# Reading a minibinder interface on a CBS domain protein

The starting design is a minibinder of 64 residues, with two helices joined by loops and a short strand. Its target is a CBS domain-containing protein from Chloroflexota, and the predictions leave it uncertain where the binder sits on that protein.

The target sequence, which may be one domain of the protein: MDKERRVRDIYHKGVIFCKPDTPLQEVVRVMADTEIHAIMVAEREGEPPVGVVSHTDAIAHYGEDLTAIQAREVMTPDVISISEDATVEEAASKLLESHIHRLLVVGETGKPLGILSTTDIIREMRGTRWVWYLD

The starting binder: MEGLSEDERFYEDKKRRWARILEKLVEYVRRGGEKFDYWSYMEDDPEMERRTREARERIDRILQ

Predicted complex (target, then binder):
């Protein structure tokens, strides 16, 4: 009877991908100019991502020659996903069990749809009425 | 007056963010940065779906 909130109700739509041989300089420029916190690494559209570059991954190279470092060299190779149809509780559990801050949101065919972060879940917890019914 | 709730404002900010992303990606491709691509699921917002399609078309013209 009660409706559970789903990942599709709260995730951030849209995913940016870069090729594995993309210079870190370009990755950082895109992150800074678009305010994206994570960029997936994949050879081409429709292929499974092989990693993710986060702000943390990128800033570890502060002071280095960013044109000489490729995305594949700095990425976290473990991309963890969640179905858009999963409950928010399932997503929170997966983030906690995996000790990560972001999940790749996928559709029924595995298509990347967006990103779900711990911040998105915090916002949902703050005061939404979506999972409550008034008397 | 604003007229928007906090949730509505958050959603509008996300749409502006995606519009900025699309413009930056077109710029990178124009400058030879074809190593970036994107996927988006914007079916619940016709305006952003149109903008995404138009950006893809601009990219296609540049790469020809």
């Amino acid at each position: 009877m009660d409706k559970e909130r789903r990942v599709r109700d709260i995730y951030h739509k849209g995913v940016i991908f870069c090729k594995p041989d993309t210079p870190l300089q370009e990755v950082v420029r895109v992150m800074a100019d678009t305010e994206i916190h994570a960029i997936m690494v994949a050879e081409r559209e429709g292929e499974p991502p092989v990693g993710v570059v986060s702000h943390t991954d990128a800033i570890a190279h502060y002071g280095e020659d960013l044109t000489a470092i490729q995305a594949r060299e700095v990425m976290t190779p473990d991309v963890i996903s969640i179905s858009e149809d999963a409950t928010v509780e399932e997503a929170a559990s997966k983030l906690l069990e995996s000790h990560i801050h972001r999940l790749l949101v996928v559709g029924e065919t595995g298509k990347p749809l967006g990103i779900l972060s711990t911040t998105d879940i915090i916002r949902e917890m703050r005061g939404t009425r979506w999972v409550w019914y008034l008397d | 007056m604003e007229g928007l709730s906090e949730d509505e404002r958050f959603y509008e900010d996300k749409k502006r963010r995606w519009a900025r992303i699309l413009e930056k990606l077109v710029e990178y491709v124009r400058r030879g940065g074809e190593k970036f691509d994107y996927w988006s699921y914007m079916e619940d917002d016709p305006e952003m779906e149109r903008r995404t399609r138009e950006a893809r078309e601009r990219i296609d013209r540049i790469l020809q």

All structures and outcomes here are computed, and none has been checked by experiment. Each design applies one or more swaps to the best design so far and is compared with it.

## 1. Phe10Glu, Lys14Glu and Lys35Leu

What happens when the binder's first helix takes two acids, Phe10Glu and Lys14Glu, and a loop takes Lys35Leu? None of the old residues has a known partner on the target.

Predicted affinity stays about the same, and the starting design is kept. Despite a considerable shift toward negative charge, the binder's placement remains uncertain.

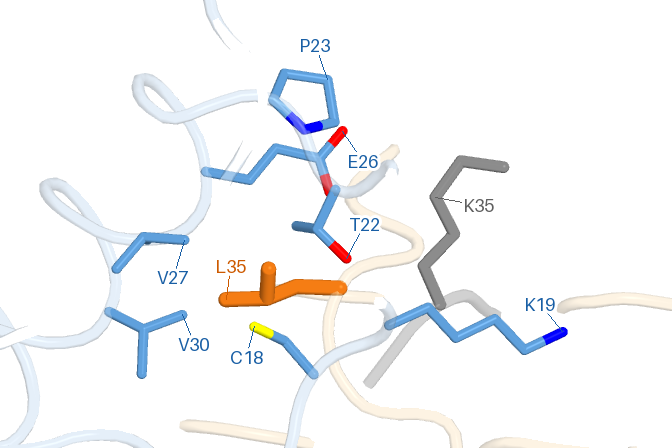
Lys35Leu is shown with the old side chain gray, the new one orange and target residues in blue, including Lys19, Thr22 and Glu26. Throughout, dashed lines are the polar contacts of just the one model drawn; the description keeps to bonds found in a majority of the models.

## 2. Ile21Thr and Lys35Asn

How do two small polar side chains fare, with Ile21Thr in the first helix and Lys35Asn in the loop?

This design underperforms in silico. Threonine favors a helix less than isoleucine does and offers less nonpolar surface, which may matter, but there are no reliable contacts to explain the result.

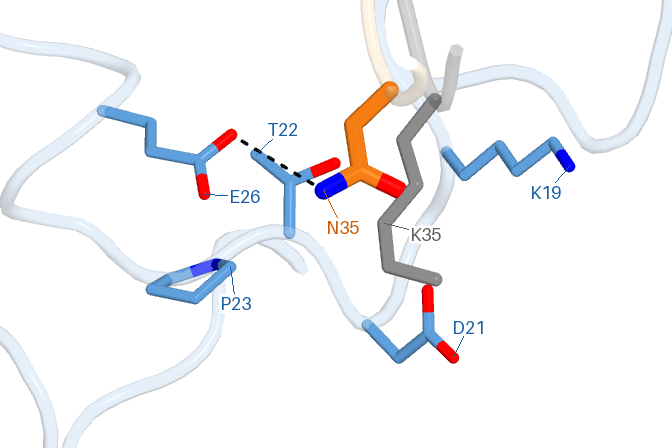
Lys35Asn appears with target residues including Lys19, Asp21 and Glu26.

## 3. Ser40Ala

Does it matter if Ser40Ala removes a hydroxyl from the loop just after the binder's strand?

The swap makes little difference to predicted binding and is set aside. With the binder still unplaced, this says little about the hydroxyl's role at an interface.

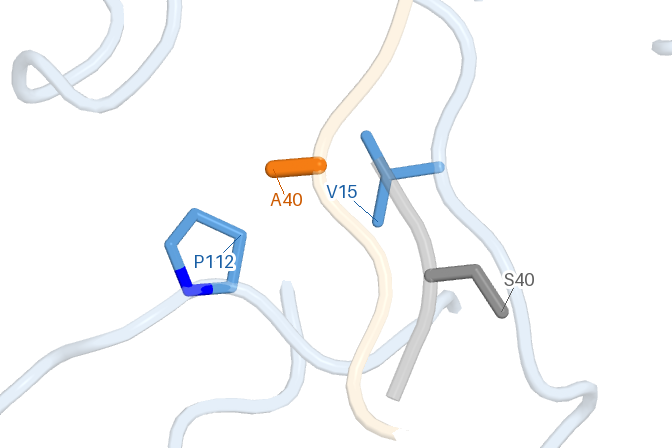
Ser40Ala is drawn with target Val15 and Pro112, the old binder laid onto the new pose.

## 4. Trp18Val, Asp37Phe and Trp39Met

What if the aromatic rings are redistributed, through Trp18Val in the first helix and Asp37Phe and Trp39Met in the strand?

The design comes out roughly level in silico, so the start remains the best design so far. No dependable pose emerges, and the swaps could be individually neutral or could offset one another.

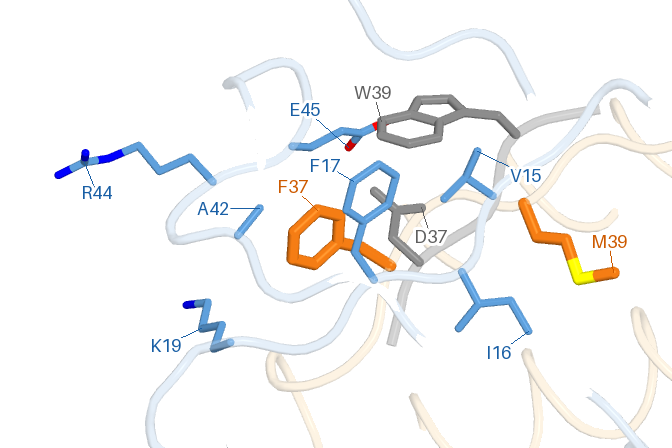
Trp39Met and Asp37Phe are overlaid on the new pose with target residues including Val15, Phe17 and Glu45.

## 5. Leu25Val, Ser40Arg and Arg56Lys

Leu25Val shortens a side chain in the first helix, Ser40Arg adds a charge to a loop, and Arg56Lys exchanges basic residues in the second helix. What is their joint effect?

Together they are predicted to impair binding. Valine's weaker preference for helices is one possible cause, though neither design is placed well enough for contacts to offer an explanation.

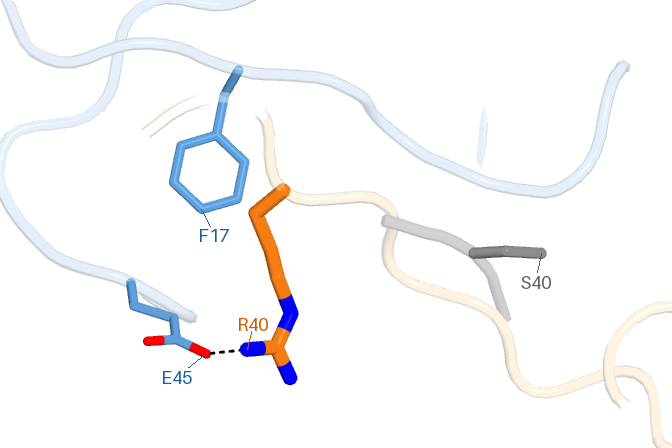
Ser40Arg is shown with target Phe17 and Glu45, the old binder laid onto the new pose.

## 6. Tyr41Val

What follows when Tyr41Val replaces a large ring with a compact branched side chain in the loop after the strand?

Expected affinity hardly moves, and the swap is not kept. The binder's position is still unresolved.

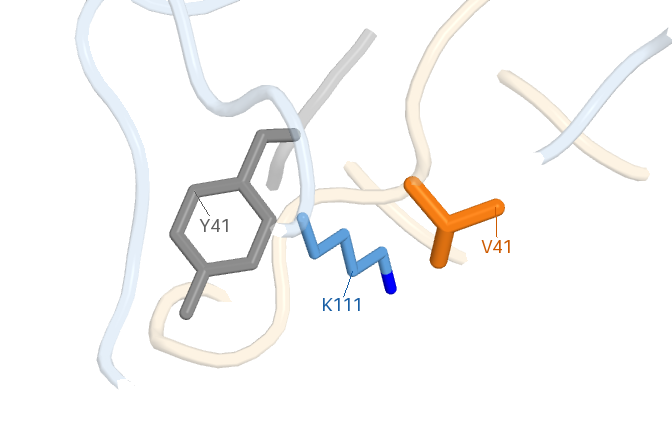
Tyr41Val is overlaid on the new pose with target Lys111.

## 7. Phe10Met, Leu25Gly and Lys35Leu

How does the binder respond to Phe10Met and Leu25Gly in its first helix, combined with Lys35Leu in the loop?

Predicted affinity decreases. Glycine tends to loosen a helix, and both designs that shrink Leu25 do worse. However, both carry other swaps and lack a trustworthy pose, so the cause stays open.

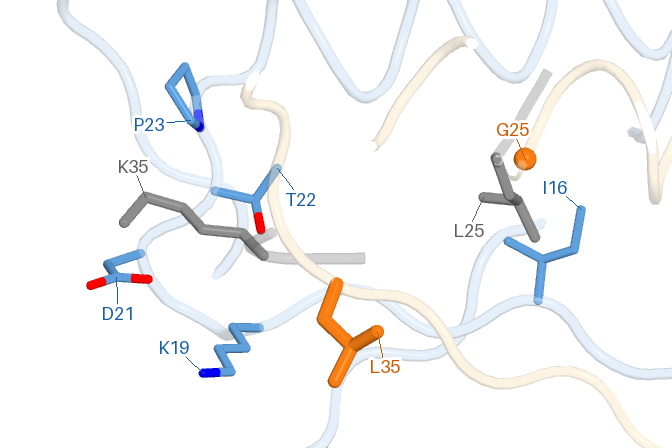
Lys35Leu and Leu25Gly appear with target residues including Ile16, Lys19 and Thr22.

## 8. Arg56Ala

What does Arg56Ala do by removing a long, positively charged side chain from the second helix?

The swap is expected to hurt binding, and the start is retained. As this is the only change, the arginine seems to contribute something, but the uncertain pose cannot show what.

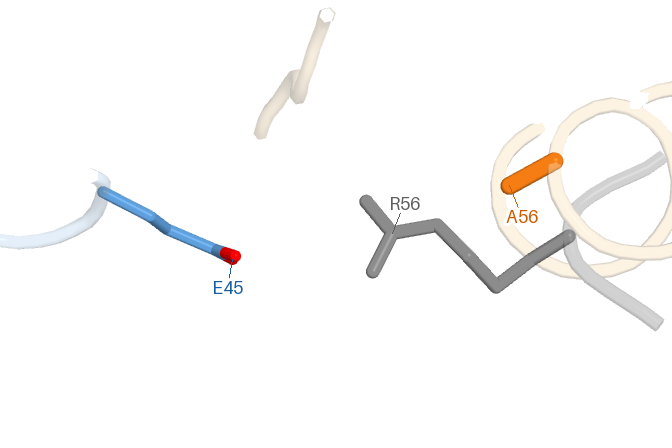
Arg56Ala is drawn with target Glu45.

## 9. Lys14Gln

Lys14, in the first helix, has no contacts that can be assigned. What if Lys14Gln trades its positive charge for a neutral amide?

This design outperforms the start in silico and becomes the best design so far. The binder now has a credible pose, in which Gln14 lies against target His12 and hydrogen bonds to it. An amide can both donate and accept hydrogen bonds, and it may sit more comfortably than lysine beside target Lys13. Glutamate at this position brings no gain in design 1, though two other swaps cloud that comparison.

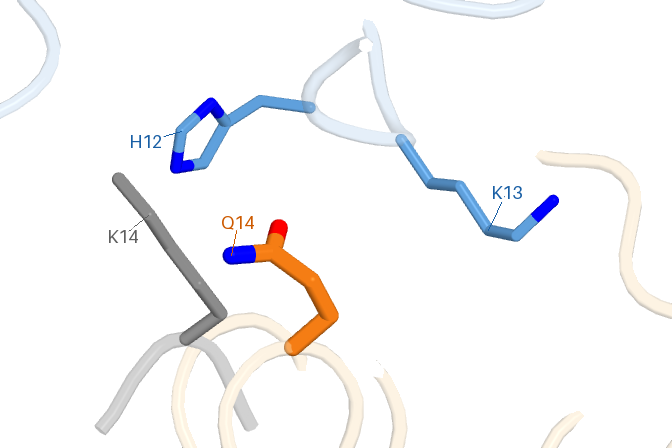
Lys14Gln is shown with target His12 and Lys13.

## 10. Phe10Arg, Trp18Phe and Met42Lys

In the binder's first helix, Phe10 rests on target Ile10, His12 and Arg123, and Trp18 on target Gly14. Its loop residue Met42 grazes target Lys13. What comes of Phe10Arg, Trp18Phe and Met42Lys?

The combination is expected to reduce affinity and is dropped. Arg10 keeps target Ile10 and forms a salt bridge with target Glu124, but it loses the other two partners and approaches the like charge of target Arg5. Phe18 meets target Gly14 and Ile16, Lys42 makes only glancing contacts, and binder Tyr28 stops packing against target Glu26. Repulsion and lost ring packing may outweigh the salt bridge, although no swap is tested alone.

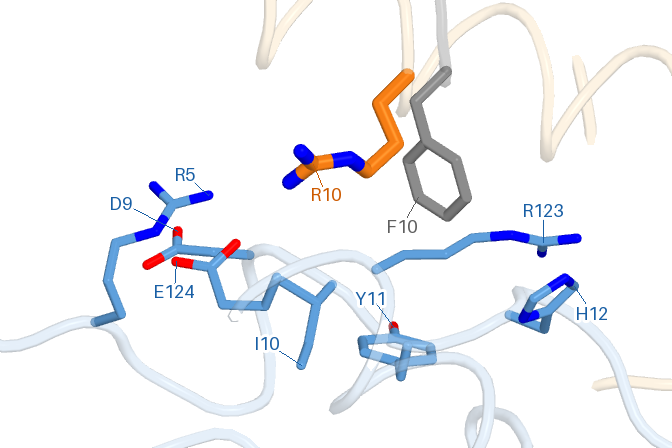
Phe10Arg appears with target residues including Arg5, Ile10, His12, Arg123 and Glu124.

## 11. Tyr28His, Tyr38Phe and Trp39Val

Tyr28, in the first helix, hydrogen bonds to target Glu26 and leans on target Glu26, Arg29 and Val30. In the strand, Tyr38 only brushes target Ile16 and Phe17, as Trp39 does target Val15, Phe17 and Glu45. How do the smaller side chains of Tyr28His, Tyr38Phe and Trp39Val fare?

Predicted affinity increases, and all three are carried forward. His28 keeps the hydrogen bond and the contact with target Val30, while Phe38 remains loosely engaged. Val39 nestles against target Val15 and Phe17 and forms a backbone-to-backbone hydrogen bond with that valine. Binder Asp37 gains contact with target Glu45, while binder Lys24 leaves target Thr34.

Valine favors strands, so closer pairing with the target's strand is a plausible reason, but the credit belongs to the group.

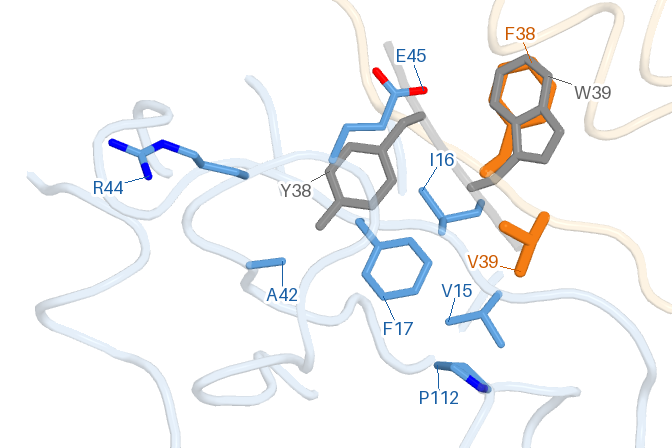
Trp39Val and Tyr38Phe are drawn with target residues including Val15, Ile16, Phe17 and Glu45.

## 12. Phe36Val

From the binder's loop, Phe36 reaches target Ile16, Cys18, Thr22, Glu26, Val27, Val30 and Ile39. What happens when Phe36Val puts a valine here too?

The design underperforms by a wide margin in silico. Val36 reaches only target Ile16 and Val30. New contacts from binder Lys24 to target Thr34 and from binder Phe38 to target Ile16 do not compensate. The ring probably fills a largely hydrophobic pocket between the target's strands and helix, which valine is too short to occupy.

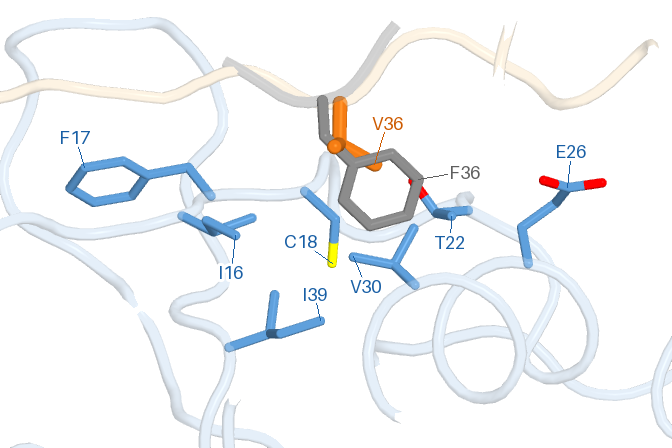
Phe36Val is shown with target residues including Ile16, Cys18, Val30 and Ile39.

## 13. Val39Ala

Binder Val39 pairs its backbone with target Val15 and sets its side chain against target Val15 and Phe17. What does trimming it to a methyl group with Val39Ala do?

Predicted affinity falls sharply, and the binder can no longer be placed reliably. Alanine has the same backbone groups, so the pairing likely depends on valine's packing, its strand preference or both.

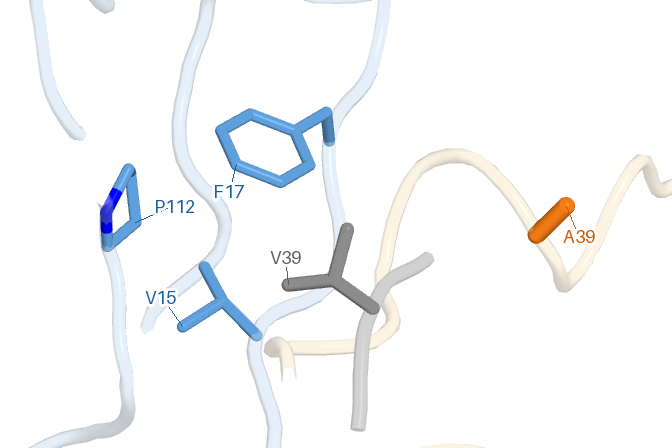
Val39Ala is overlaid on the earlier design's pose with target Val15, Phe17 and Pro112.

## 14. Val39Arg

What about lengthening that same valine, which lies on target Val15 and Phe17, with Val39Arg? The acidic Glu45 of the target is nearby.

This swap is predicted to impair binding severely, and the pose again becomes uncertain. With both alanine and arginine faring poorly, the position appears to suit a compact, branched, nonpolar side chain. Val39 stays.

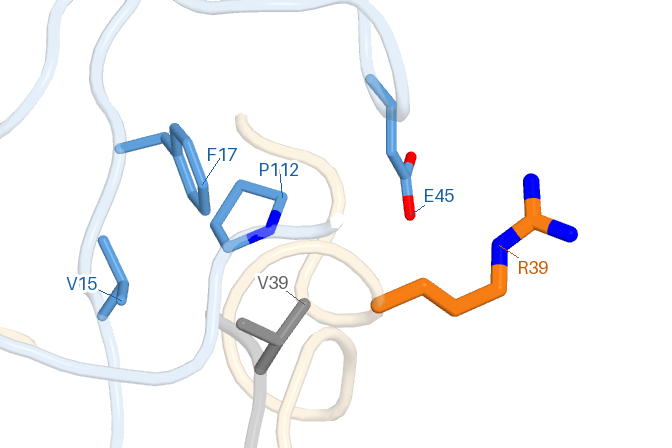
Val39Arg is overlaid on the earlier design's pose with target Val15, Phe17, Glu45 and Pro112.

## 15. Asp13Leu and Met42Gln

Asp13, in the first helix, has no consistent target partner, while the loop's Met42 now rests on target Lys13. What results when Asp13Leu makes one nonpolar and Met42Gln makes the other polar?

The pair is expected to enhance affinity, giving a new best design so far. Leu13 lies against Trp132 and Leu134 near the target's C terminus, while Gln42 only skims target Lys13. Binder Glu6 and Arg9 also reach target Trp132, and binder Leu25 meets target Val30. The added hydrophobic contact may explain the gain, though the two swaps are not separated.

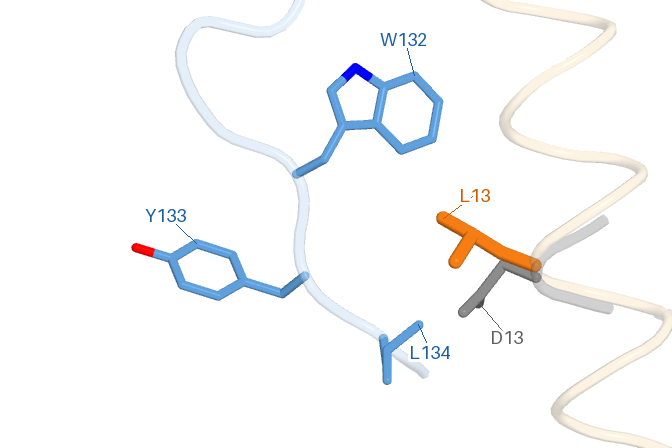
Asp13Leu appears with target Trp132, Tyr133 and Leu134.

## 16. Phe38Met

In the best design so far, the strand's Phe38 sits against target Ile16. Does it matter if Phe38Met replaces the ring with a flexible chain?

Predicted binding is essentially unchanged, so Phe38 is retained. Met38 touches the same isoleucine, suggesting that either nonpolar side chain serves. Contacts shift elsewhere: binder Gln42 gains a hydrogen bond to the backbone of target Leu113, for example, while binder Tyr41 loses contact with that leucine.

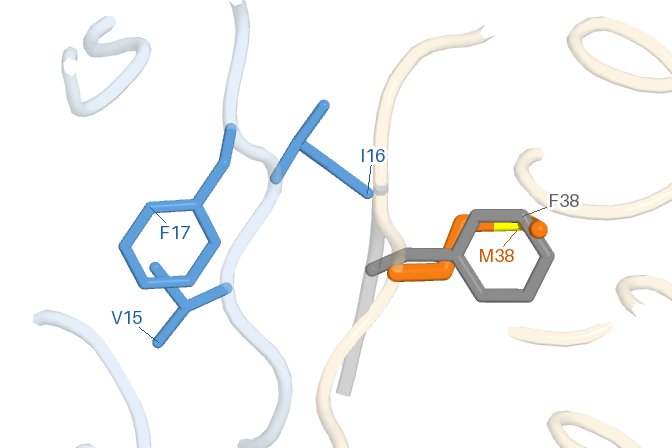
Phe38Met is drawn with target Val15, Ile16 and Phe17.

## 17. Glu6Met, Leu13Val and His28Thr

Along the first helix, Glu6 contacts target Thr128, Arg129 and Trp132 and hydrogen bonds to that arginine's backbone. Leu13 covers target Trp132 and Leu134, and His28 hydrogen bonds to target Glu26 while touching target Arg29 and Val30. What do Glu6Met, Leu13Val and His28Thr do together?

They bring a large decrease in predicted affinity and are discarded. Met6 keeps only target Thr128, and Val13 scarcely reaches target Trp132. Thr28 gives up the bond to target Glu26 for bonds to target Arg29 and Asp33. Binder Arg9, Phe10 and Leu25 also lose packing. Binder Arg56 gains a salt bridge with target Glu45, but binder Asp37 nears the like charge of target Asp21. A poorer fit along the helix seems likely, with no single swap clearly responsible.

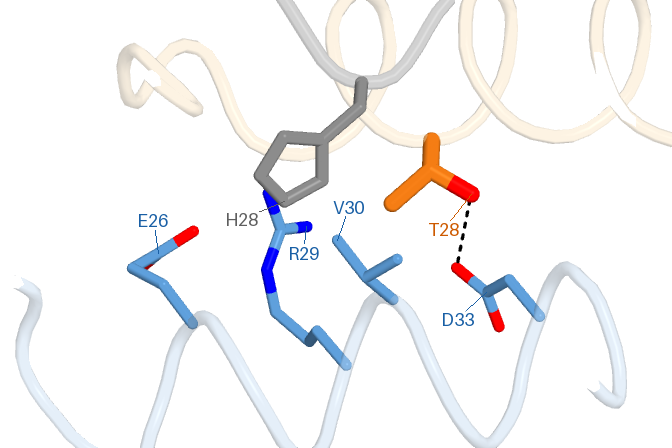
His28Thr is shown with target Glu26, Arg29, Val30 and Asp33.

## 18. Tyr41Gly

Tyr41, in the loop after the strand, lies against target Leu113. What happens when Tyr41Gly removes its side chain entirely?

The swap is predicted to improve binding and is kept. Gly41 makes only faint contacts, but binder Ser40 gains a backbone-to-backbone hydrogen bond with target Gly14, and binder Glu43 forms a salt bridge with target Lys111. Meanwhile, binder Glu6 lets go of target Arg129 and Trp132. Glycine's flexibility may let the loop extend the strand pairing. Valine here makes little difference in design 6, though that binder has no settled pose.

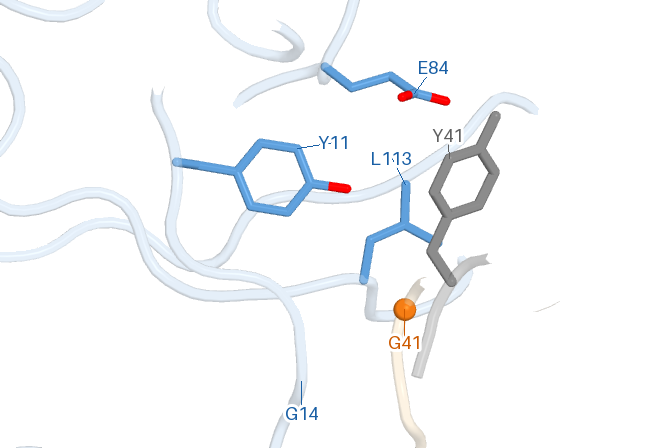
Tyr41Gly appears with target Tyr11, Gly14, Glu84 and Leu113.

## What this target wants from a binder

Design 18 is the best overall and far outperforms the start in silico, with a confidently modelled interface. It carries Asp13Leu, Lys14Gln, Tyr28His, Tyr38Phe, Trp39Val, Tyr41Gly and Met42Gln.

Its sequence: MEGLSEDERFYELQKRRWARILEKLVEHVRRGGEKFDFVSGQEDDPEMERRTREARERIDRILQ

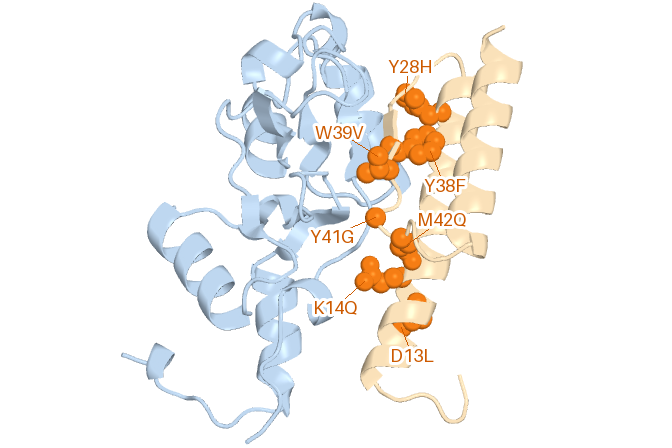
The whole final complex shows the target in pale blue and the binder in pale orange, with side chains that differ from the start as orange spheres.

The predictions favor a short binder strand and adjoining loop whose backbone pairs with the target: Asp37 with target Phe17, Val39 with target Val15, and Ser40 with target Gly14. Around this pairing, they favor a large aromatic residue at binder position 36, a compact branched one at 39 and glycine at 41. Position 38 accepts phenylalanine or methionine.

On the first helix, the clearest preference is a neutral amide at position 14, which in the final model lies against target His12 and hydrogen bonds to the backbone of target Tyr11 and Lys13. Support for Phe10, Trp18, nonpolar Ile21 and Leu25, and a residue at 28 that bonds to target Glu26 comes only from contacts and grouped swaps. Leu13 is less certain still, since its contacts with the target's tail are not among those of the final interface. Binder Asp7, Arg31 and Glu43 add salt bridges to target Arg5, Asp33 and Lys111, respectively.

The predictions weigh most clearly against shrinking Phe36 to valine or putting alanine or arginine at 39. They also disfavor alanine at 56 and, more tentatively, smaller residues at 25 or a positive charge at binder position 10, close to target Arg5.